# Side-chain swaps in a nanobody against a Halolamina protein

The surface this nanobody covers is a short helical stretch, a connecting loop and the edge of a strand. Hydrophobic side chains line the space between helix and strand, and acidic ones ring it. The target is a halobacterial output domain-containing protein from Halolamina, and the sequence used may be just one domain of it.

Target: MDRDNQGVAERVVGAVATVSGVDPLVLPPLYDAIDPDALDALVEGMTDGEVVFTYAECEITVTAAGVIDVEGSGPATRSAETVPTSN

Starting nanobody: DVQLVESGGGLVQPGGSLRLSCAASGDISGIKIMGWYRQAPGKQRELVATILNNGVTAYADSVKGRFTISRDNAKNTVYLQMNSLRPEDTAVYYCNANNSFGPYSEDGYWGQGTLVTVSS

Predicted structure:
């Protein structure tokens, strides 16, 4: 079962792309934030608990059940940044 | 070989705090993950907290918000700050270090364990 990273690691990249409003292909490699194999192994080996890390300027929480939460500069922040109003 | 030296265990009252330390020495260049596990009498060993070389942490639900794992890279030492301790935290706490973390993770190193007793 050496390919479980398509579940959690791949889903993290997808979730961040969604929150950030960008194509996943333009995001930095997940490996720069966390070894994808280490992430999958931690999640698989935990009976409960969570892993928290920063990726692509978002704070990522992954639970032992594989639930992914992304917190950070979402599309609303990016939309505000493109509005011609100074802040 | 990697040697792990644990310290900081002891007897504490409920609601109290303890700080565990685990100093790593020897051939530590391959160590990628360190952490704390605990085992109460008659129970299975369970993960408490881990920290990767890049600072990423993981916690069991039972300790989240009460325990904090941290690392001093200059000293190759990992700490577990345990706050708001409860009697159910009573266990032998083991430091673990691994050069890999995955389904084939058989190269782990363990300390001898340090007893934490939480009792009035």
């Amino acid at each position: 079962m050496d390919r479980d990273n398509q579940g959690v690691a791949e889903r993290v990249v997808g979730a961040v792309a969604t929150v950030s409003g960008v194509d996943p292909l333009v995001l930095p490699p997940l490996y720069d934030a966390i070894d994808p194999d280490a992430l999958d192994a931690l999640v698989e080996g935990m009976t409960d608990g969570e892993v928290v890390f920063t990726y692509a300027e978002c704070e990522i929480t992954v639970t032992a059940a594989g639930v992914i939460d992304v917190e950070g500069s979402g599309p609303a922040t990016r939309s505000a940044e493109t509005v011609p109003t100074s802040n | 070989d990697v040697q792990l030296v644990e310290s900081g265990g002891g007897l504490v009252q409920p609601g109290g705090s303890l700080r565990l330390s685990c100093a790593a020495s020897g051939d530590i260049s391959g160590i990628k993950i360190m952490g704390w596990y605990r085992q109460a009498p008659g129970k299975q060993r369970e993960l408490v907290a881990t920290i990767l070389n890049n600072g990423v942490t993981a916690y069991a639900d039972s300790v989240k918000g009460r325990f904090t794992i941290s690392r001093d890279n200059a000293k190759n030492t990992v700490y577990l700050q345990m706050n708001s301790l409860r009697p159910e935290d009573t266990a032998v706490y083991y430091c673990n270090a691994n050069n890999s973390f995955g389904p084939y993770s058989e190269d782990g190193y363990w300390g001898q364990g340090t007893l934490v007793t939480v009792s009035s």

Residues are numbered sequentially along each chain, not by an antibody scheme. The structures and all effects on binding are computed predictions, not measurements.

At the start, the nanobody's CDR2 loop runs along the target's strand, sharing backbone hydrogen bonds with it. Just beyond, the nanobody's framework residue D61 hydrogen-bonds to the target's D48 and G49, and its K64 forms a salt bridge with the target's E50. Each step makes one swap in the working design, the best version so far, and is compared with it.

Step 1. A58R replaces a small CDR2 residue that rests against the target's V51. The swap is predicted to destabilize the complex severely, and the nanobody no longer has a reliable placement. A long, charged arginine probably cannot fit into a hydrophobic spot that suits a single methyl group.

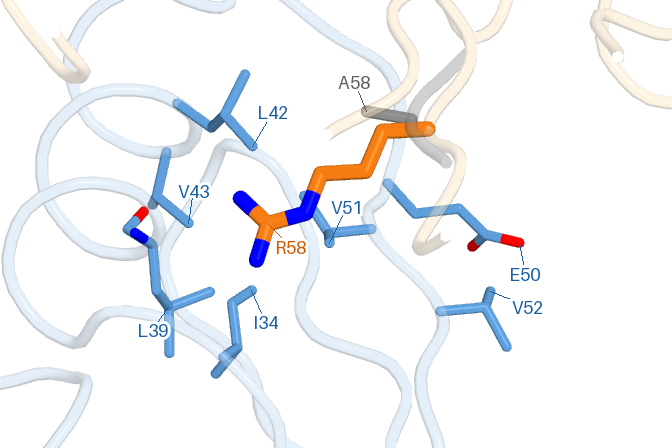
A58R overlaid on the earlier pose near the target's L42, E50 and V51, with the old side chain gray, the new one orange and target residues blue. Only one of the repeated predictions is pictured each time, with dashes for its possible hydrogen bonds; only those that persist from model to model count as bonds in the text.

Step 2. Y59D changes the next residue along, whose backbone hydrogen-bonds to the backbone of the target's E50. The modelled interface is essentially unchanged, and the working design stays. Aspartate makes the same bond, as one might expect of a contact that uses no side-chain atoms.

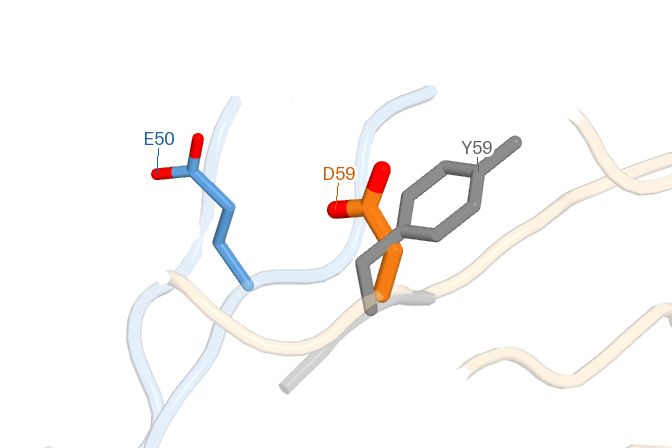
Y59D beside the target's E50.

Step 3. I33N puts a polar amide in CDR1, where isoleucine leans on the target's L42. This is expected neither to help nor to hurt, and it is not kept. Asparagine finds no lasting partner, the nanobody's T57 loses its backbone bond to the target's V52, and F101 in CDR3 picks up the target's D37. The changes may offset one another, or the isoleucine may contribute little.

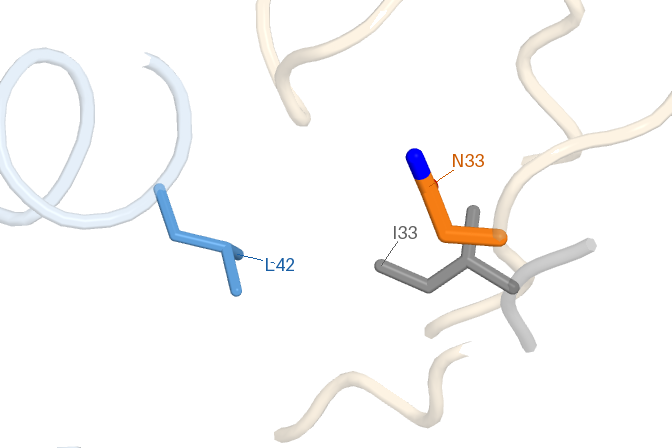
I33N and the target's L42.

Step 4. N54I removes a CDR2 asparagine that hydrogen-bonds to the backbone of the target's A33. The modelled interface deteriorates, and the pose becomes uncertain. Isoleucine's side chain cannot make hydrogen bonds, so the loop likely loses a polar anchor.

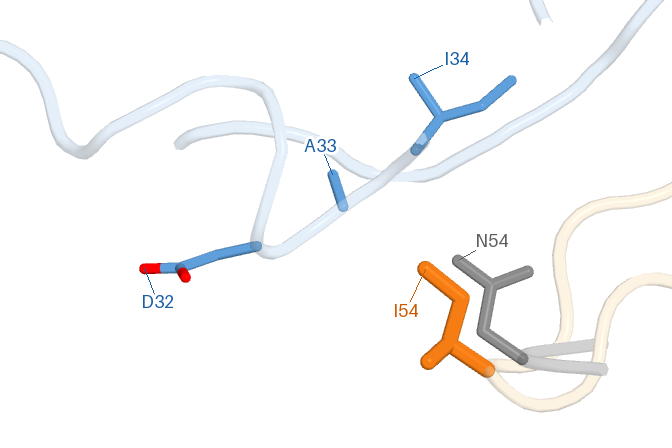
N54I next to the target's D32, A33 and I34.

Step 5. V56W enlarges a CDR2 valine that nestles against the target's I34 and F53. It is expected to hurt badly, and no dependable binding arrangement emerges. Both side chains are hydrophobic, which points to size: tryptophan's double ring may be too much for the space.

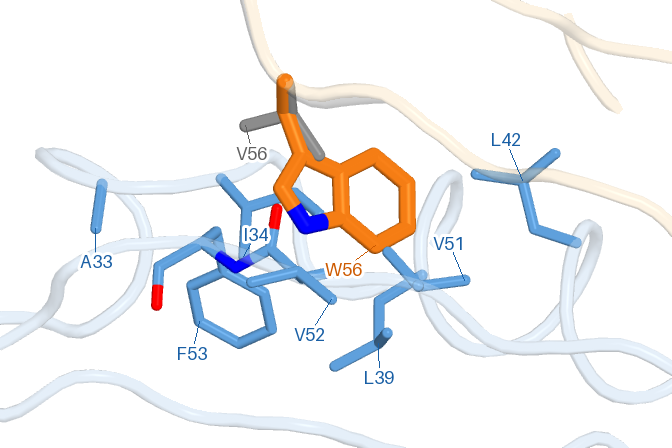
V56W superimposed on the earlier pose, among target residues including I34, L42, V51 and F53.

Step 6. L52R brings a positive charge to a CDR2 position where leucine contacts the target's I34. The prediction is a strongly destabilized complex with no well-defined pose. The target is acidic overall, but this particular patch is oily, and burying a charge against it is probably costly.

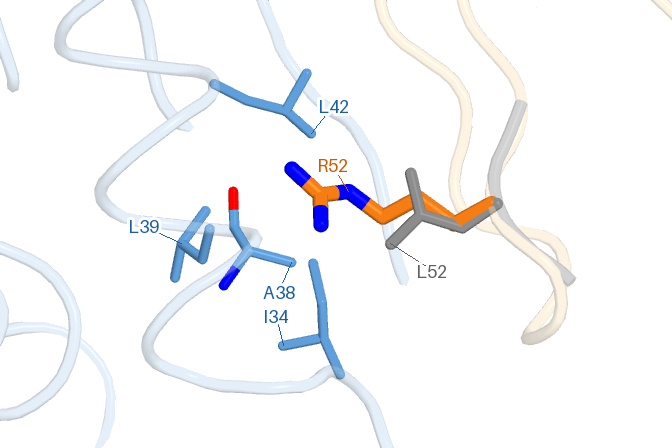
L52R laid over the earlier pose, with the target's I34, A38, L39 and L42.

Step 7. T57I alters the CDR2 residue whose backbone pairs with that of the target's V52. The swap is predicted to destabilize the complex, leaving the nanobody's placement in doubt. Isoleucine could in principle make the same backbone bond, so the contacts offer no explanation.

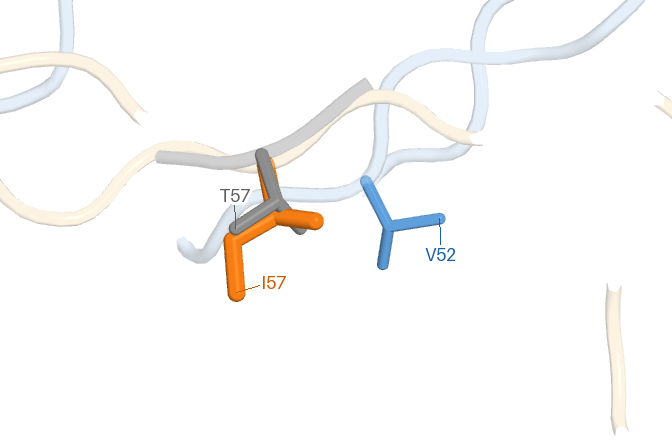
T57I alongside the target's V52.

Step 8. T57E tries an acidic side chain at the same position, opposite the target's V52. The modelled interface comes out about level, so threonine stays. Glutamate only brushes the target's E50, V51 and V52, without the backbone bond, while the nanobody's P103 gains contact with the target's G45. That one hydrogen bond appears dispensable, at least when another contact forms.

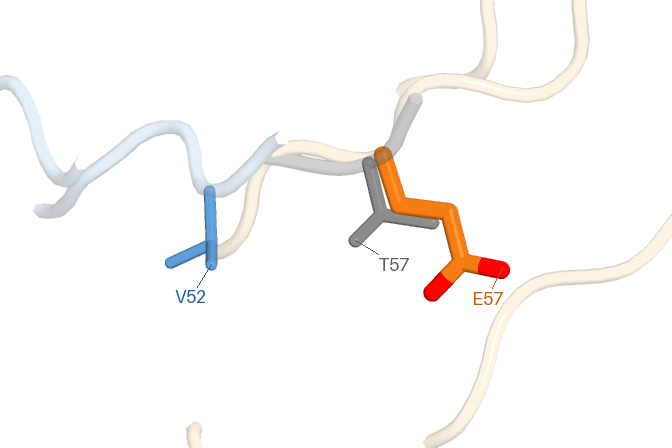
T57E with the target's V52.

Step 9. L52Q exchanges the leucine lying against the target's I34 for an uncharged polar residue of similar size. The modelled interface deteriorates sharply, and again no pose can be trusted. Since glutamine fares as poorly as arginine, charge alone is unlikely to be the problem. The position seems to need a hydrophobic side chain.

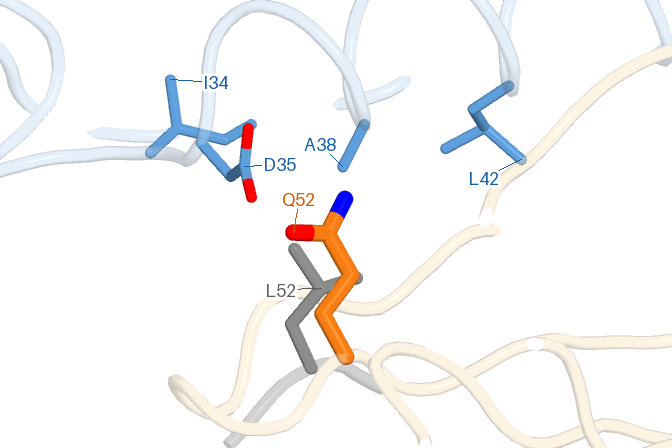
L52Q near the target's I34, D35, A38 and L42.

Step 10. A58K puts lysine in place of the alanine touching the target's V51. A large loss of stability is predicted, with no convincing placement for the nanobody. Lysine is slimmer than arginine but still long and charged, and probably suits this nonpolar spot no better.

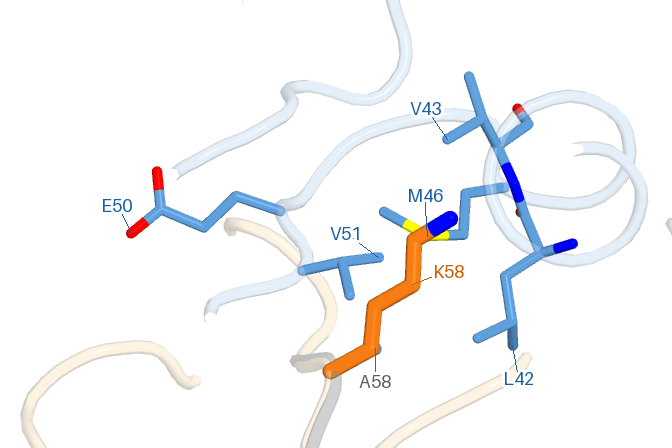
A58K overlaid on the earlier pose, with the target's L42, V43, M46, E50 and V51.

Step 11. G102R adds a side chain to a CDR3 glycine that only grazes the target's A41. This is predicted to stabilize the complex, and the variant becomes the working design. The arginine lies against the target's A41 and forms a salt bridge with its E44, while the nanobody's D61 loses some contact with the target's G49. Unlike the arginines at 52 and 58, this one finds an acidic partner at the rim of the site, which likely explains the gain.

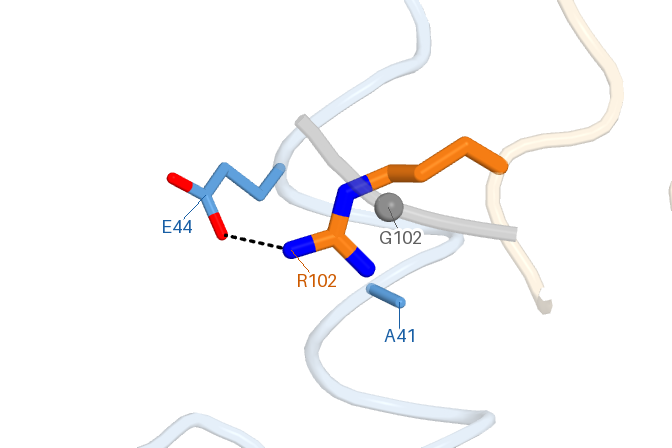
G102R with the target's A41 and E44, the old binder laid onto the new pose.

Step 12. A58Q offers a neutral amide in place of the alanine beside the target's V51. It is expected to hurt, though less than the charged swaps here did. Glutamine reaches the target's L42, M46 and V51, but the nanobody's L52 loses the contact it now has with the target's L42. More contacts are not necessarily better: all three replacements at 58 are larger and more polar than alanine, and may crowd a hydrophobic space.

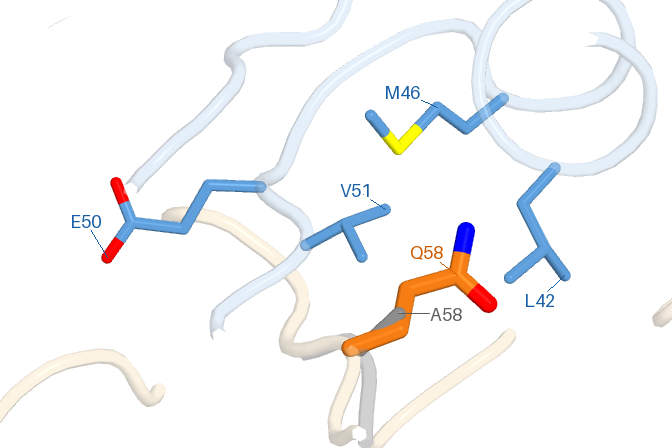
A58Q among the target's L42, M46, E50 and V51.

Step 13. Y59L puts an aliphatic side chain on the residue that pairs with the backbone of the target's E50. Predicted stability holds steady, and the swap is not adopted. The backbone bond survives, and leucine, like aspartate, adds no contact of its own.

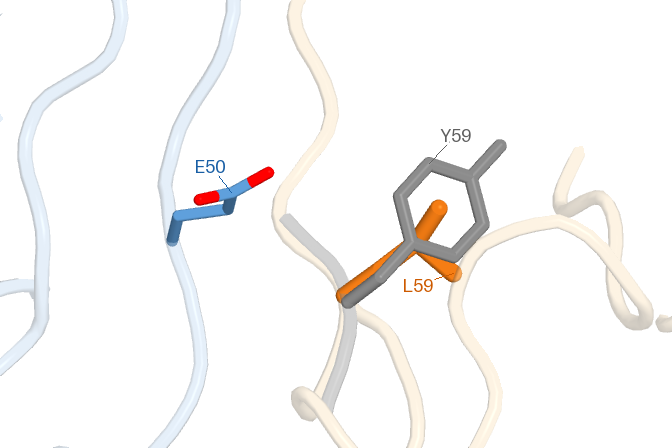
Y59L beside the target's E50.

Step 14. F101R replaces a CDR3 phenylalanine that sits against the target's D35 and A38. The modelled interface deteriorates. Arginine merely skims the target's D37 and A41 and makes no salt bridge. Elsewhere, the nanobody's I33 gains the target's A38, and its T50 and A58 gain the target's L42. Its L52 loses that leucine, its T57 loses the backbone bond, and its D61 moves away from the like-charged target E50. The ring's broad contact seems to be worth more than a positive charge near acids.

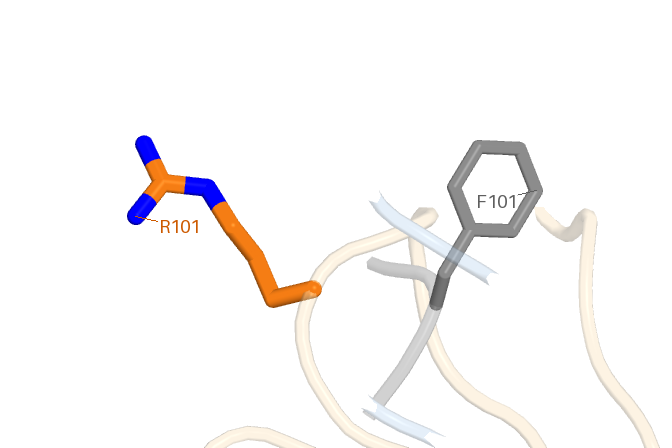
F101R, with the old binder laid onto the new pose and no target residue close enough to draw.

Step 15. I33L shifts a methyl branch in the CDR1 residue, which by now makes only glancing contact with the target's L42. The modelled interface improves greatly, and the swap joins G102R in the working design. Leucine sits firmly against the target's L42, while the nanobody's A58 gains the target's M46 and its P103 gains the target's G45. Leucine branches farther from the backbone, which may let it fill a gap that isoleucine and asparagine both leave open.

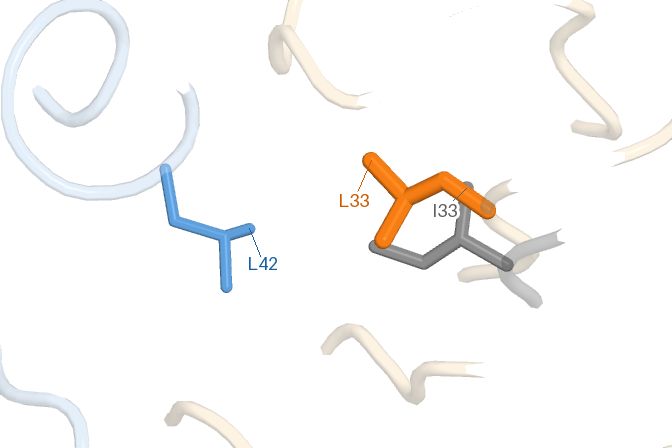
I33L and the target's L42.

Step 16. Y59G removes the side chain from the residue whose backbone bonds to the target's E50. This is expected to help, and it is carried forward. The backbone bond remains and nothing new forms, so the contacts do not account for the gain. Tyrosine, aspartate and leucine all behaved alike, so glycine's extra backbone freedom is one possible reason.

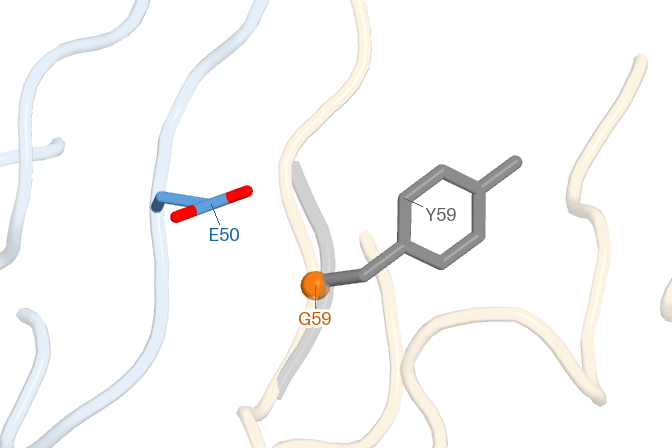
Y59G beside the target's E50.

Step 17. T57P introduces a rigid ring where threonine's backbone bonds to the target's V52. No real change in stability is predicted, and threonine is retained. The bond persists, presumably through the carbonyl oxygen, since proline has no backbone NH to donate. With both proline and glutamate tolerated, the isoleucine result stays unexplained.

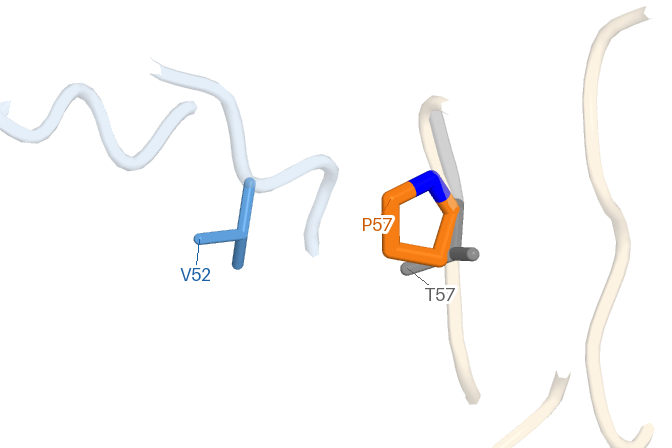
T57P alongside the target's V52.

Step 18. F101E places an acid where the phenylalanine now covers the target's D35, D37 and A38. The swap is predicted to destabilize the complex heavily. Glutamate holds no consistent contact, and the nanobody's L33 loses the target's L42, although its P103 gains the target's A41. As with arginine, the ring's contact is gone, and repulsion from the two aspartates probably adds to the cost.

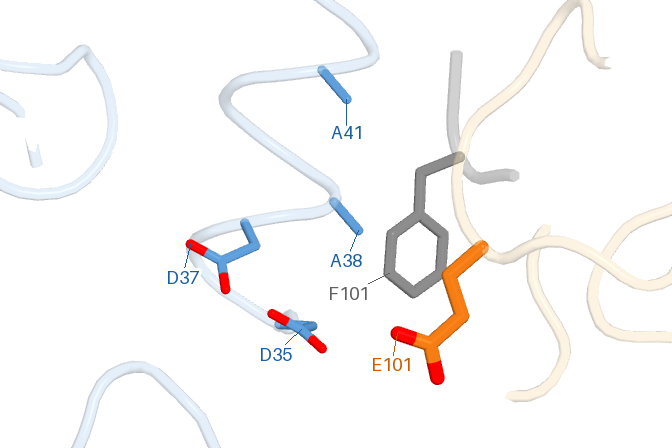
F101E with the target's D35, D37, A38 and A41.

Step 19. V56W is tried again in the current working design, where the valine still contacts the target's I34 and F53. Once more the modelled interface deteriorates markedly. This time there is a pose to inspect: tryptophan touches the target's I34, A38, L42, V51 and F53. However, the nanobody's L52 loses the target's I34 and A38, and its F101 loses the target's D35. The big ring appears to win its contacts by displacing its neighbours.

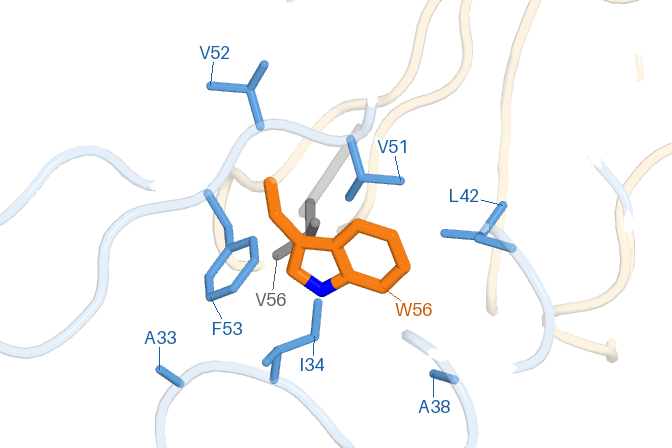
V56W surrounded by the target's A33, I34, A38, L42, V51, V52 and F53.

The best design overall is the one from step 16, carrying I33L+Y59G+G102R. It is predicted to form a far more stable complex than the starting nanobody, and its interface is modelled with confidence.

Final nanobody: DVQLVESGGGLVQPGGSLRLSCAASGDISGIKLMGWYRQAPGKQRELVATILNNGVTAGADSVKGRFTISRDNAKNTVYLQMNSLRPEDTAVYYCNANNSFRPYSEDGYWGQGTLVTVSS

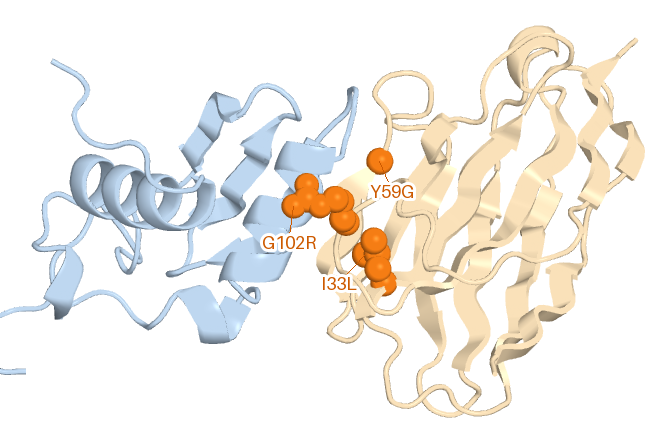
The whole final complex, with the target pale blue, the nanobody pale orange and the positions changed from the start as orange spheres.

The predictions favor a binder that fits closely into the target's hydrophobic patch of I34, A38, L42, M46, V51 and F53. On the nanobody, that means leucine at 33 and 52, a compact valine at 56 and a small alanine at 58. Polar or charged side chains at 52, long polar ones at 58 and tryptophan at 56 are all expected to hurt.

Along the target's strand, the modelled pairing uses the backbone of nanobody positions 57 and 59. Glycine does best at 59, and 57 accepts threonine, glutamate or proline but not isoleucine. The nanobody's N54 is worth keeping for its hydrogen bond to the target's A33. Its D61 and K64 hold the other end of the site in the model, though neither was varied.

Over the target's helix, the predictions favor phenylalanine at nanobody position 101 rather than either charge, and arginine at 102, paired with the target's E44. Even on this acidic target, an added positive charge is predicted to help only where it reaches a specific partner at the edge of the hydrophobic patch.